The target was 50S ribosomal protein L7ae: MVEDIKSVYGFIEKVAEKGKIVKGVNEVTKHIERGNAKLVVSAQDVDPKEIVMHLPILCKEKGVPFIEVPSKTELGKSAKLPVNCSSIAIIDFGGLDDEAKNIIEKLTNK

The starting antibody Fv, with its heavy (H:) and light (L:) chains each numbered sequentially, was: VH: QVQLVQSGAEVKKPGSSVKVSCKASGGSFTFYDMHWVRQAPGQGLEWIGRIIPYSDFTNYNQKFKGRATITADKSTSTAYMELSSLRSEDTAVYYCARGGELFSNSMGYWGQGTLVTVSS VL: QIQLTQSPSSLSASVGDRVTITCSASSSDGDLYWYQQKPGKAPKAWIYYADTLASGVPSRFSGSGSGTDYTLTISSLQPEDFATYYCQQFYSDSWTFGGGTKVEIK

Co-folded model of the target and the binder:
């Protein structure tokens, strides 16, 4: 159950400015496998779904928090891209740790 | 202030097991890695393994896989490390260490250490 | 298997000296950290991500390097800096410590 989706997009905008994110399925997959992805966000409206369907499985295997958002268009905007974005990984929260904890706690069941 | 308080020193016989506890206070527990690191007398630091309390996901140094078991109790903010089939070479100070940042791969805060002595 | 080679294993230096400690990693893709340990005490985080000082670490400390070669430098050694320094690399589910460098009073 996803709550507060606007706050997720807003948070990603802040991290894109103050922290470090990687964008696109190949870069996201690489950083999950290397163990430096702290949070992964994937769009639900990706077609074909096979492009991103490995991400929740890989995140579970690596202990990485995973969040889905509805719109690849909004994800791309929040990541400061001129195009749609299927997935991002946060590498550095840029000092936004309290906001990150709140989002993860709300959107990932305990 | 983040504080990690470990259980007291133990004397064990070869072949037995030891379980060391590490209670976190003064900060978050769930979203920070907890590592176990040991140091034999006069020796360097050796990583044993870690747990992510958020997911209960664990990784172990291959040297200890099969002998070490790391667990976490989120309700008490306490991590545990159990080492089985003890040998004299396992005599060391055992430290817990919490990640310095959210889901970080660093070891930012350390417990006081627990001396485990294995002797016949 | 990640290997981390620290040099020197020990050194003697006087207050005011410039001290350099090196750490060589077998993998170029890992994150590197430094820890300070005084006798009878737990280690303390000292430098994150090769070059970022932990809170409270004096500015006379600096870290540098990338890939496989890293240094910790103390620009003007002070009495409270006599300790053992460890590097540590994280790469692909592996946390590896260097052998340590003991900095002693000359």
């Amino acid at each position: 159950m996803v709550e507060d989706i606007k706050s997720v997009y807003g948070f990603i905008e802040k991290v894109a400015e103050k922290g470090k994110i990687v964008k696109g399925v190949n870069e996201v997959t690489k950083h999950i496998e290397r163990g430096n992805a702290k949070l992964v966000v994937s769009a639900q409206d990706v077609d074909p779904k096979e492009i991103v369907m490995h991400l929740p499985i890989l995140c579970k295997e690596k202990g990485v928090p995973f969040i889905e958002v509805p719109s690849k268009t909004e994800l791309g905007k929040s990541a400061k891209l001129p195009v749609n974005c299927s997935s991002i990984a946060i590498i550095d929260f840029g000092g936004l740790d309290d906001e990150a904890k709140n989002i993860i706690e709300k959107l990932t069941n305990k | 202030q983040v504080q990690l308080v470990q259980s007291g020193a133990e004397v064990k016989k070869p072949g037995s097991s030891v379980k060391v506890s590490c209670k976190a206070s003064g900060g978050s527990f769930t979203f920070y890695d907890m590592h176990w690191v040991r140091q034999a007398p006069g020796q360097g630091l050796e990583w044993i393994g870690r747990i992510i309390p958020y997911s209960d996901f664990t990784n172990y140094n291959q040297k200890f896989k099969g002998r070490a078991t790391i667990t976490a109790d989120k309700s008490t903010s306490t991590a545990y490390m159990e080492l089985s089939s003890l040998r004299s070479e396992d005599t060391a100070v055992y430290y817990c260490a919490r990640g310095g940042e959210l889901f970080s791969n660093s070891m930012g805060y350390w417990g006081q250490g627990t001396l485990v002595t294995v002797s016949s | 298997q990640i290997q981390l080679t620290q040099s020197p294993s020990s050194l003697s230096a006087s207050v005011g000296d410039r001290v350099t400690i090196t750490c060589s990693a077998s993998s170029s893709d890992g994150d590197l950290y430094w820890y300070q340990q005084k006798p009878g005490k737990a280690p303390k985080a000292w430098i994150y991500y090769a070059d970022t000082l932990a809170s409270g670490v004096p500015s006379r400390f600096s870290g540098s390097g990338s890939g496989t070669d890293y240094t910790l430098t103390i620009s003007s050694l002070q009495p409270e800096d006599f300790a053992t320094y460890y590097c540590q690399q994280f790469y692909s589910d592996s946390w590896t410590f260097g052998g340590g460098t003991k900095v002693e009073i000359k």

All structures and binding outcomes described here came from computational prediction, and none was measured.

The first design, with proline in place of H:Leu102 and aspartate in place of L:Ser92, was computed to be unfavorable relative to its parent, the starting Fv. The CDR-H3 leucine had rested against target Phe93 and Lys101, while the CDR-L3 serine had grazed target Glu33 and Arg34. The variant could not be placed reliably on the target, so its contacts were unknown.

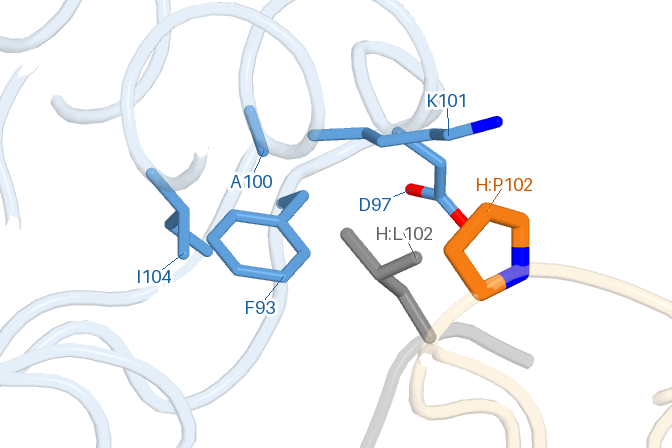
Proline in place of H:Leu102 near target Phe93, Asp97 and Lys101, with the old side chain gray, the new one orange and target residues blue. Here and below, any dashes link polar atoms that lie close in one sampled model; the discussion ignores those that don't recur across predictions.

Asparagine in place of H:Phe31, together with glutamine in place of H:Ser55, gave an unfavorable prediction. In CDR-H1, the phenyl ring had covered Lys101, Ile104 and Glu105 on a target helix, whereas the CDR-H2 serine only brushed target Gly63. No dependable binding mode emerged, plausibly because the ring's nonpolar surface was gone, although the glutamine may have contributed.

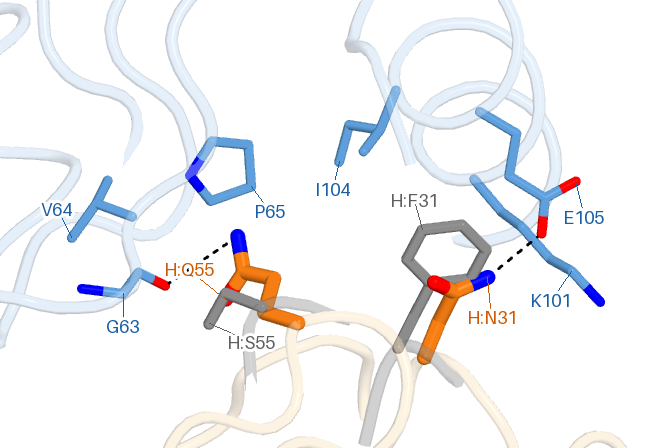
Asparagine in place of H:Phe31 and glutamine in place of H:Ser55, with target Gly63, Lys101, Ile104 and Glu105.

In CDR-H2, proline in place of H:Tyr54 and arginine in place of H:Phe57 were computed to be unfavorable. The tyrosine had contacted target Pro65 and Ile104 and hydrogen-bonded to Thr108, and the phenylalanine had lain across target Glu61, Lys62 and Gly63. Removing both rings while constraining the backbone may explain why the modelled complex became uncertain.

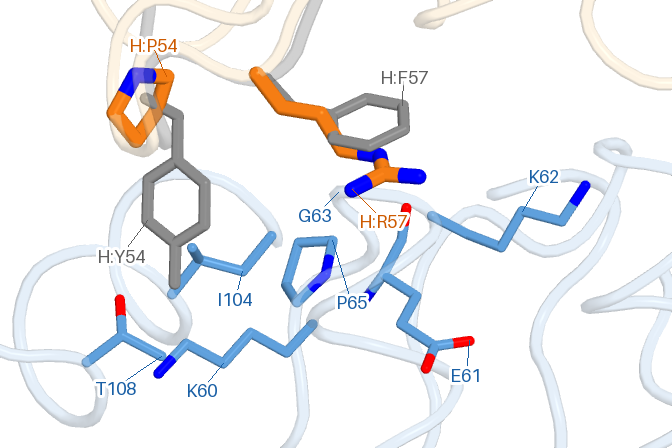
Proline in place of H:Tyr54 and arginine in place of H:Phe57, overlaid on the parent's pose beside target Glu61, Lys62, Pro65 and Thr108.

With glutamate in place of L:Asp29 and lysine in place of L:Phe90, the computed effect was unfavorable. The CDR-L1 aspartate had just reached target Arg34, and the CDR-L3 ring had sat against target Gly35. Glycine exposes backbone that a flat ring can cover and a charged, flexible lysine probably suits less well, but there was no trustworthy pose to check this against.

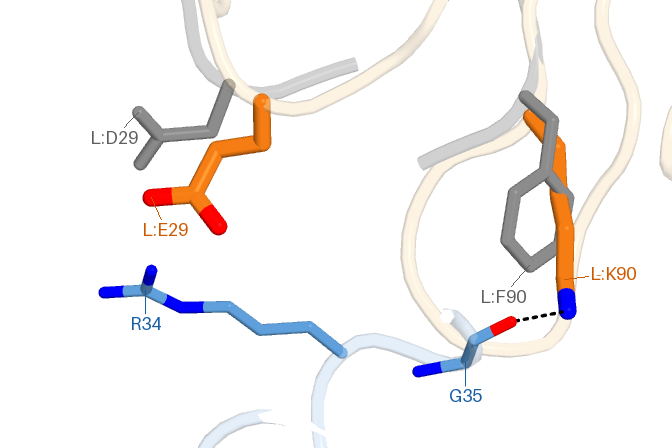
Glutamate in place of L:Asp29 and lysine in place of L:Phe90, with target Arg34 and Gly35.

Tyrosine in place of L:Phe90, on its own, was computed to be unfavorable. Adding just a hydroxyl to the ring facing target Gly35 left the docking unresolved, suggesting little room there for extra bulk or polarity.

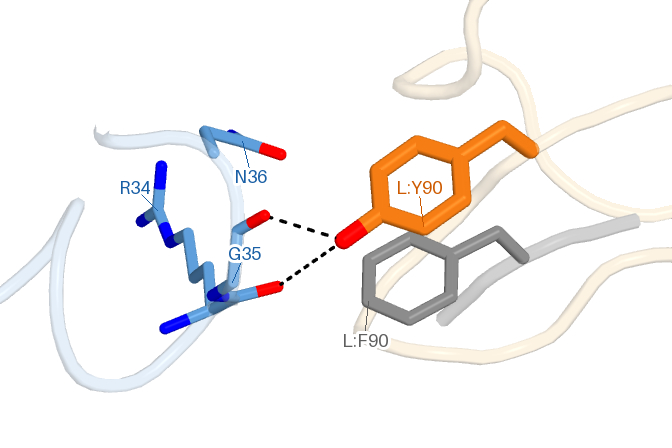
Tyrosine in place of L:Phe90, with target Arg34, Gly35 and Asn36.

The next design put histidine in place of H:Tyr32 and threonine in place of H:Ser55, and the prediction was unfavorable. The original residues had made only glancing contact with target Lys101 and Gly63, respectively, which did not explain why the variant lacked a well-defined pose.

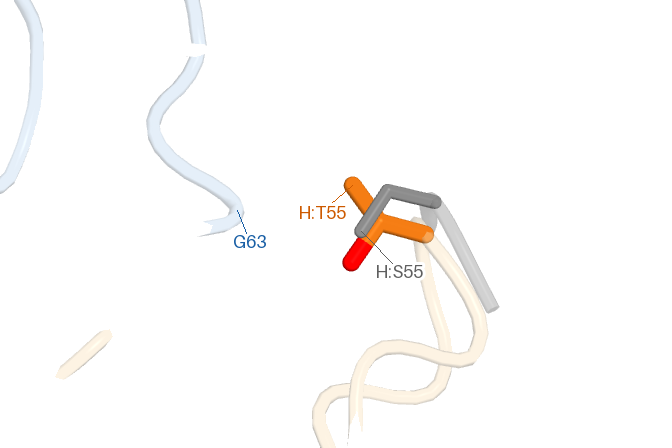
Threonine in place of H:Ser55, with target Gly63.

Aspartate in place of L:Ser92, now alone, was computed to be unfavorable. It put a negative charge where serine had skirted target Glu33 and Arg34, and repulsion from the glutamate may have mattered. Because this substitution sufficed to leave the pose uncertain, the first design's result could not be pinned on its proline.

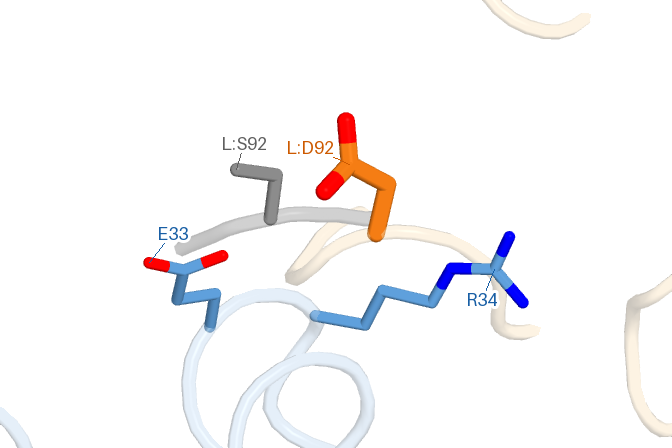
Aspartate in place of L:Ser92, with target Glu33 and Arg34.

For glycine in place of H:Ile52, the calculation came out unfavorable. The isoleucine had leaned on target Gly63, and no convincing complex was predicted without it. Removing the side chain may have left a cavity or loosened CDR-H2.

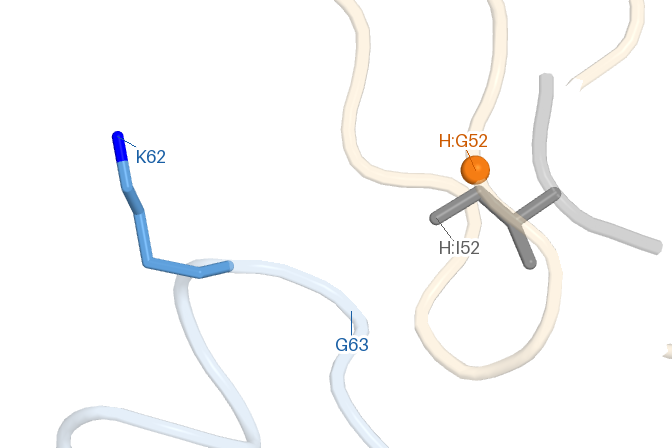
Glycine in place of H:Ile52, with target Lys62 and Gly63.

Asparagine in place of H:Asp33 was computed to be favorable, and this design became the parent. Neither residue at this CDR-H1 position touched the target consistently, and the contact between H:Ile52 and target Gly63 disappeared. Removing a charge near the interface may have helped, but the contacts did not account for the gain.

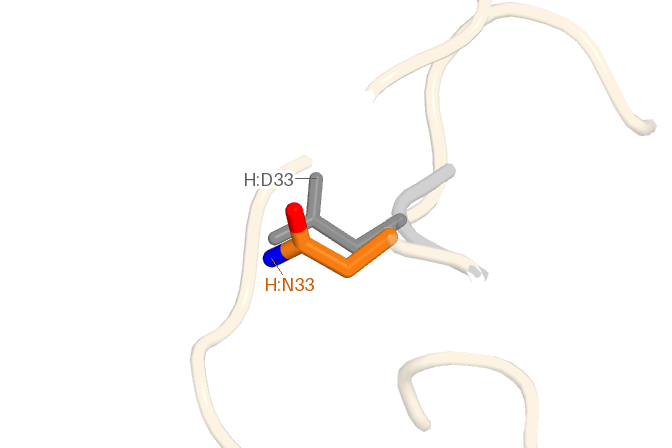
Asparagine in place of H:Asp33, with no target residue close enough to draw.

Glutamine in place of H:Tyr54, combined with tyrosine in place of L:Asp29, was predicted to be strongly unfavorable. In this parent, H:Tyr54 lay against target Pro65, Ile104, Thr108 and Lys110 and hydrogen-bonded to the threonine, while L:Asp29 skimmed target Arg34. The variant had no reliable placement, which could reflect lost heavy-chain packing, added light-chain bulk or both.

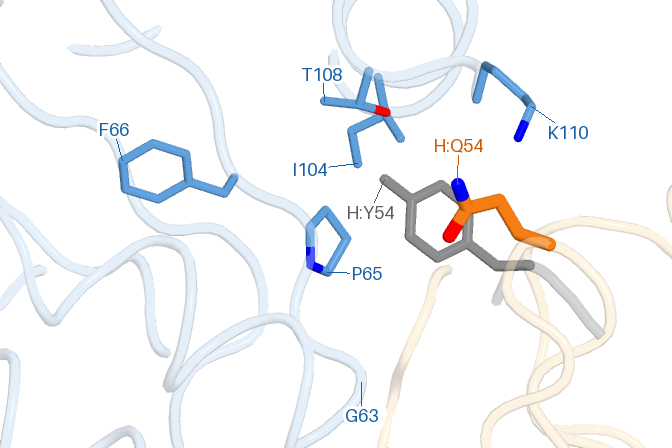
Glutamine in place of H:Tyr54, with target Pro65, Ile104, Thr108 and Lys110.

Leucine in place of H:Tyr54 and isoleucine in place of H:Thr58 were computed to be favorable, and both were carried forward. Leucine gave up the tyrosine's packing and hydrogen bond, keeping only a light touch on target Ile104, and H:58 made no persistent contact before or after. The gains lay elsewhere: the H:Leu102 backbone hydrogen-bonded to target Lys38, H:Phe103 met target Phe93, and L:Ser92 hydrogen-bonded to target Lys62. The pair may have let other loops settle more closely, though neither substitution could be credited separately.

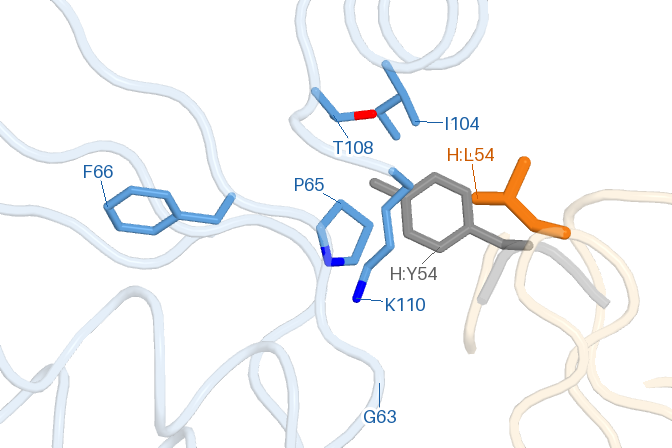
Leucine in place of H:Tyr54, with target Pro65, Ile104, Thr108 and Lys110.

On this new parent, aspartate in place of L:Ser92 had a strongly unfavorable computed effect. The serine had hydrogen-bonded to target Lys62 and to the backbones of target Glu33 and Arg34. Aspartate kept the main-chain bond to Arg34 and formed a salt bridge with Lys62, but the bond to Glu33 vanished, as did that between H:Leu102 and target Lys38. A carboxylate cannot donate a hydrogen bond to a backbone carbonyl as a hydroxyl can, and the new ion pair apparently did not compensate.

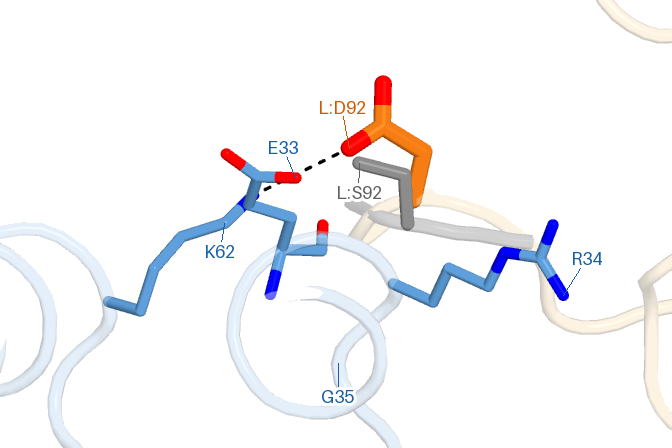
Aspartate in place of L:Ser92, with target Glu33, Arg34, Gly35 and Lys62.

Aspartates in place of both H:Gly100 and H:Glu101 in CDR-H3 were computed to be favorable, giving the next parent. H:100 had no lasting target contact in either form. H:Glu101 had formed a salt bridge with target Lys38 while lying near the like-charged target Asp92; the shorter H:Asp101 left both and sat near target Asp97. Losing a salt bridge and trading one acidic neighbor for another offered no clear explanation for the improvement.

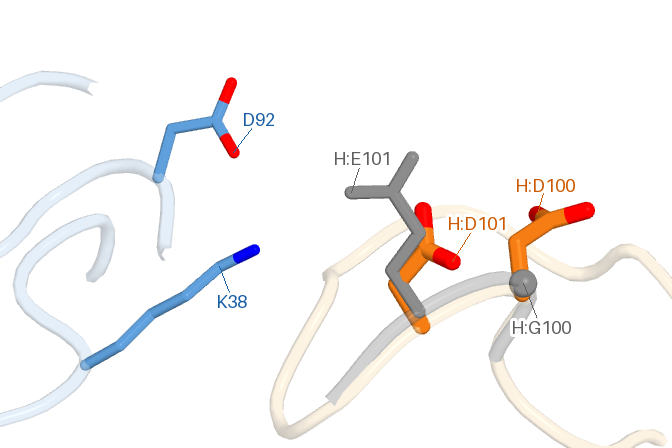
Aspartates in place of H:Gly100 and H:Glu101, with target Lys38 and Asp92.

With glutamates in place of H:Phe103 and L:Asp29, the prediction was markedly unfavorable. The CDR-H3 ring had nestled against target Lys38, Pro65 and Ile104, whereas H:Glu103 merely grazed target Asn36, and L:Glu29 lost the faint contact with target Arg34. The antibody shifted: H:Phe31 left target Glu105 and reached Phe93 and Asp97, H:Ser28 hydrogen-bonded to target Asp97, and H:Leu102 lost its hold on target Lys38 and Phe93. A charge was probably ill suited to the largely nonpolar patch that the ring had covered.

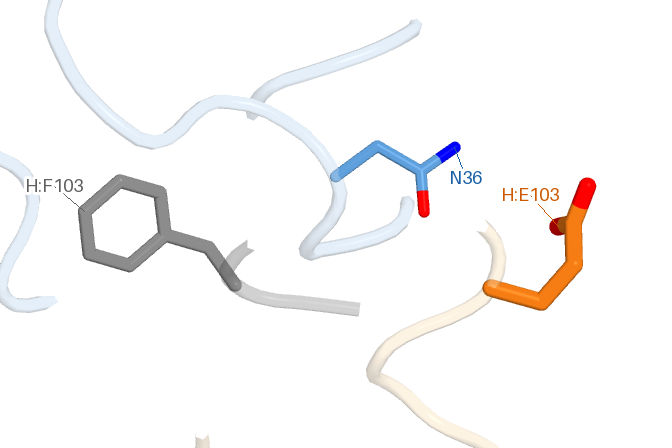
Glutamate in place of H:Phe103 near target Asn36, with the parent overlaid on the variant's pose.

Arginine in place of H:Phe103 and leucine in place of L:Phe90 were computed to be strongly unfavorable. This removed one ring from target Lys38, Pro65 and Ile104 and another from target Gly35, and no credible pose remained. Both sites may prefer aromatic faces, although their contributions were not separated.

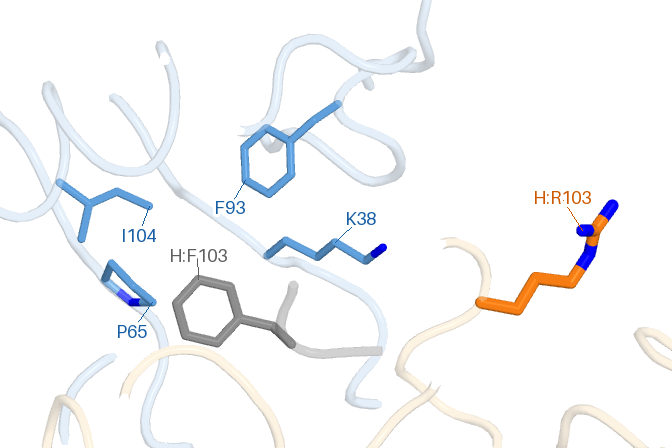
Arginine in place of H:Phe103, overlaid on the parent's pose with target Lys38, Pro65, Phe93 and Ile104.

Tyrosine in place of H:Leu54 and threonine in place of H:Ile58, a return to the starting residues, gave a strongly unfavorable prediction. Where leucine had only brushed target Ile104 and Lys110, tyrosine again covered Pro65 and Ile104 and bonded to Thr108, and H:Ser28 gained a hydrogen bond to target Lys101. However, the bonds from H:Leu102 to target Lys38 and from L:Ser92 to target Lys62 were lost, suggesting that the fit supporting them mattered more than the tyrosine's local contacts.

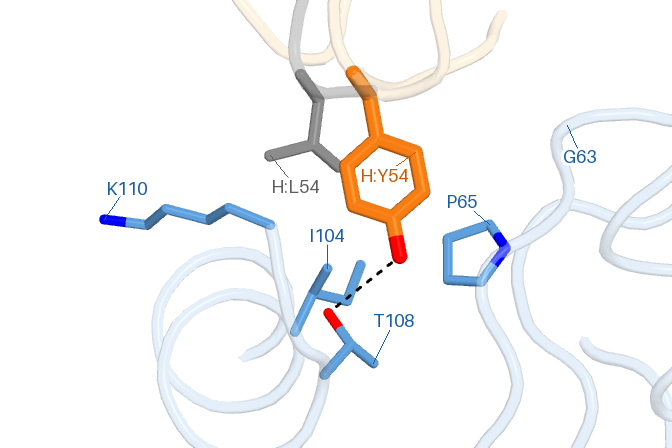
Tyrosine in place of H:Leu54, with target Pro65, Ile104, Thr108 and Lys110.

The best design overall carried H:Asn33, H:Leu54, H:Ile58, H:Asp100 and H:Asp101. It was computed to be far more favorable than the start, and its interface was modelled with confidence.

Its sequence was: VH: QVQLVQSGAEVKKPGSSVKVSCKASGGSFTFYNMHWVRQAPGQGLEWIGRIIPLSDFINYNQKFKGRATITADKSTSTAYMELSSLRSEDTAVYYCARGDDLFSNSMGYWGQGTLVTVSS VL: QIQLTQSPSSLSASVGDRVTITCSASSSDGDLYWYQQKPGKAPKAWIYYADTLASGVPSRFSGSGSGTDYTLTISSLQPEDFATYYCQQFYSDSWTFGGGTKVEIK

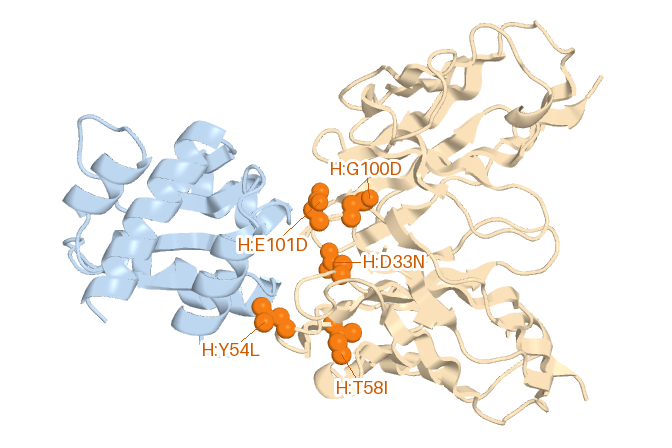
The whole final complex, with the target pale blue, the antibody pale orange and side chains that differ from the start as orange spheres.

Against this target, the predictions favored an interface carried by nonpolar side chains: H:Phe31 on the target helix bearing Lys101, Ile104 and Glu105; H:Phe57 across target Glu61 to Gly63; H:Leu102 against target Phe93, Asp97 and Lys101; H:Phe103 against target Lys38, Pro65 and Ile104; and L:Phe90 over target Gly35. Among the polar contacts, a small hydroxyl at L:92 linked target Lys62 and the Glu33 backbone, L:Asp93 paired with that same lysine, H:Asn105 bonded to the target Gly35 backbone, and the H:Leu102 backbone engaged target Lys38.

The computed gains came from positions with little direct packing in the final complex: neutral asparagine at H:33, the aliphatic pair at H:54 and H:58, and the aspartate pair at H:100 and H:101. The predictions argued directly against aspartate at L:92, tyrosine at L:90 and glycine at H:52. Less directly, since the substitutions came in pairs, they disfavored exchanging the interface phenylalanines for polar or charged residues.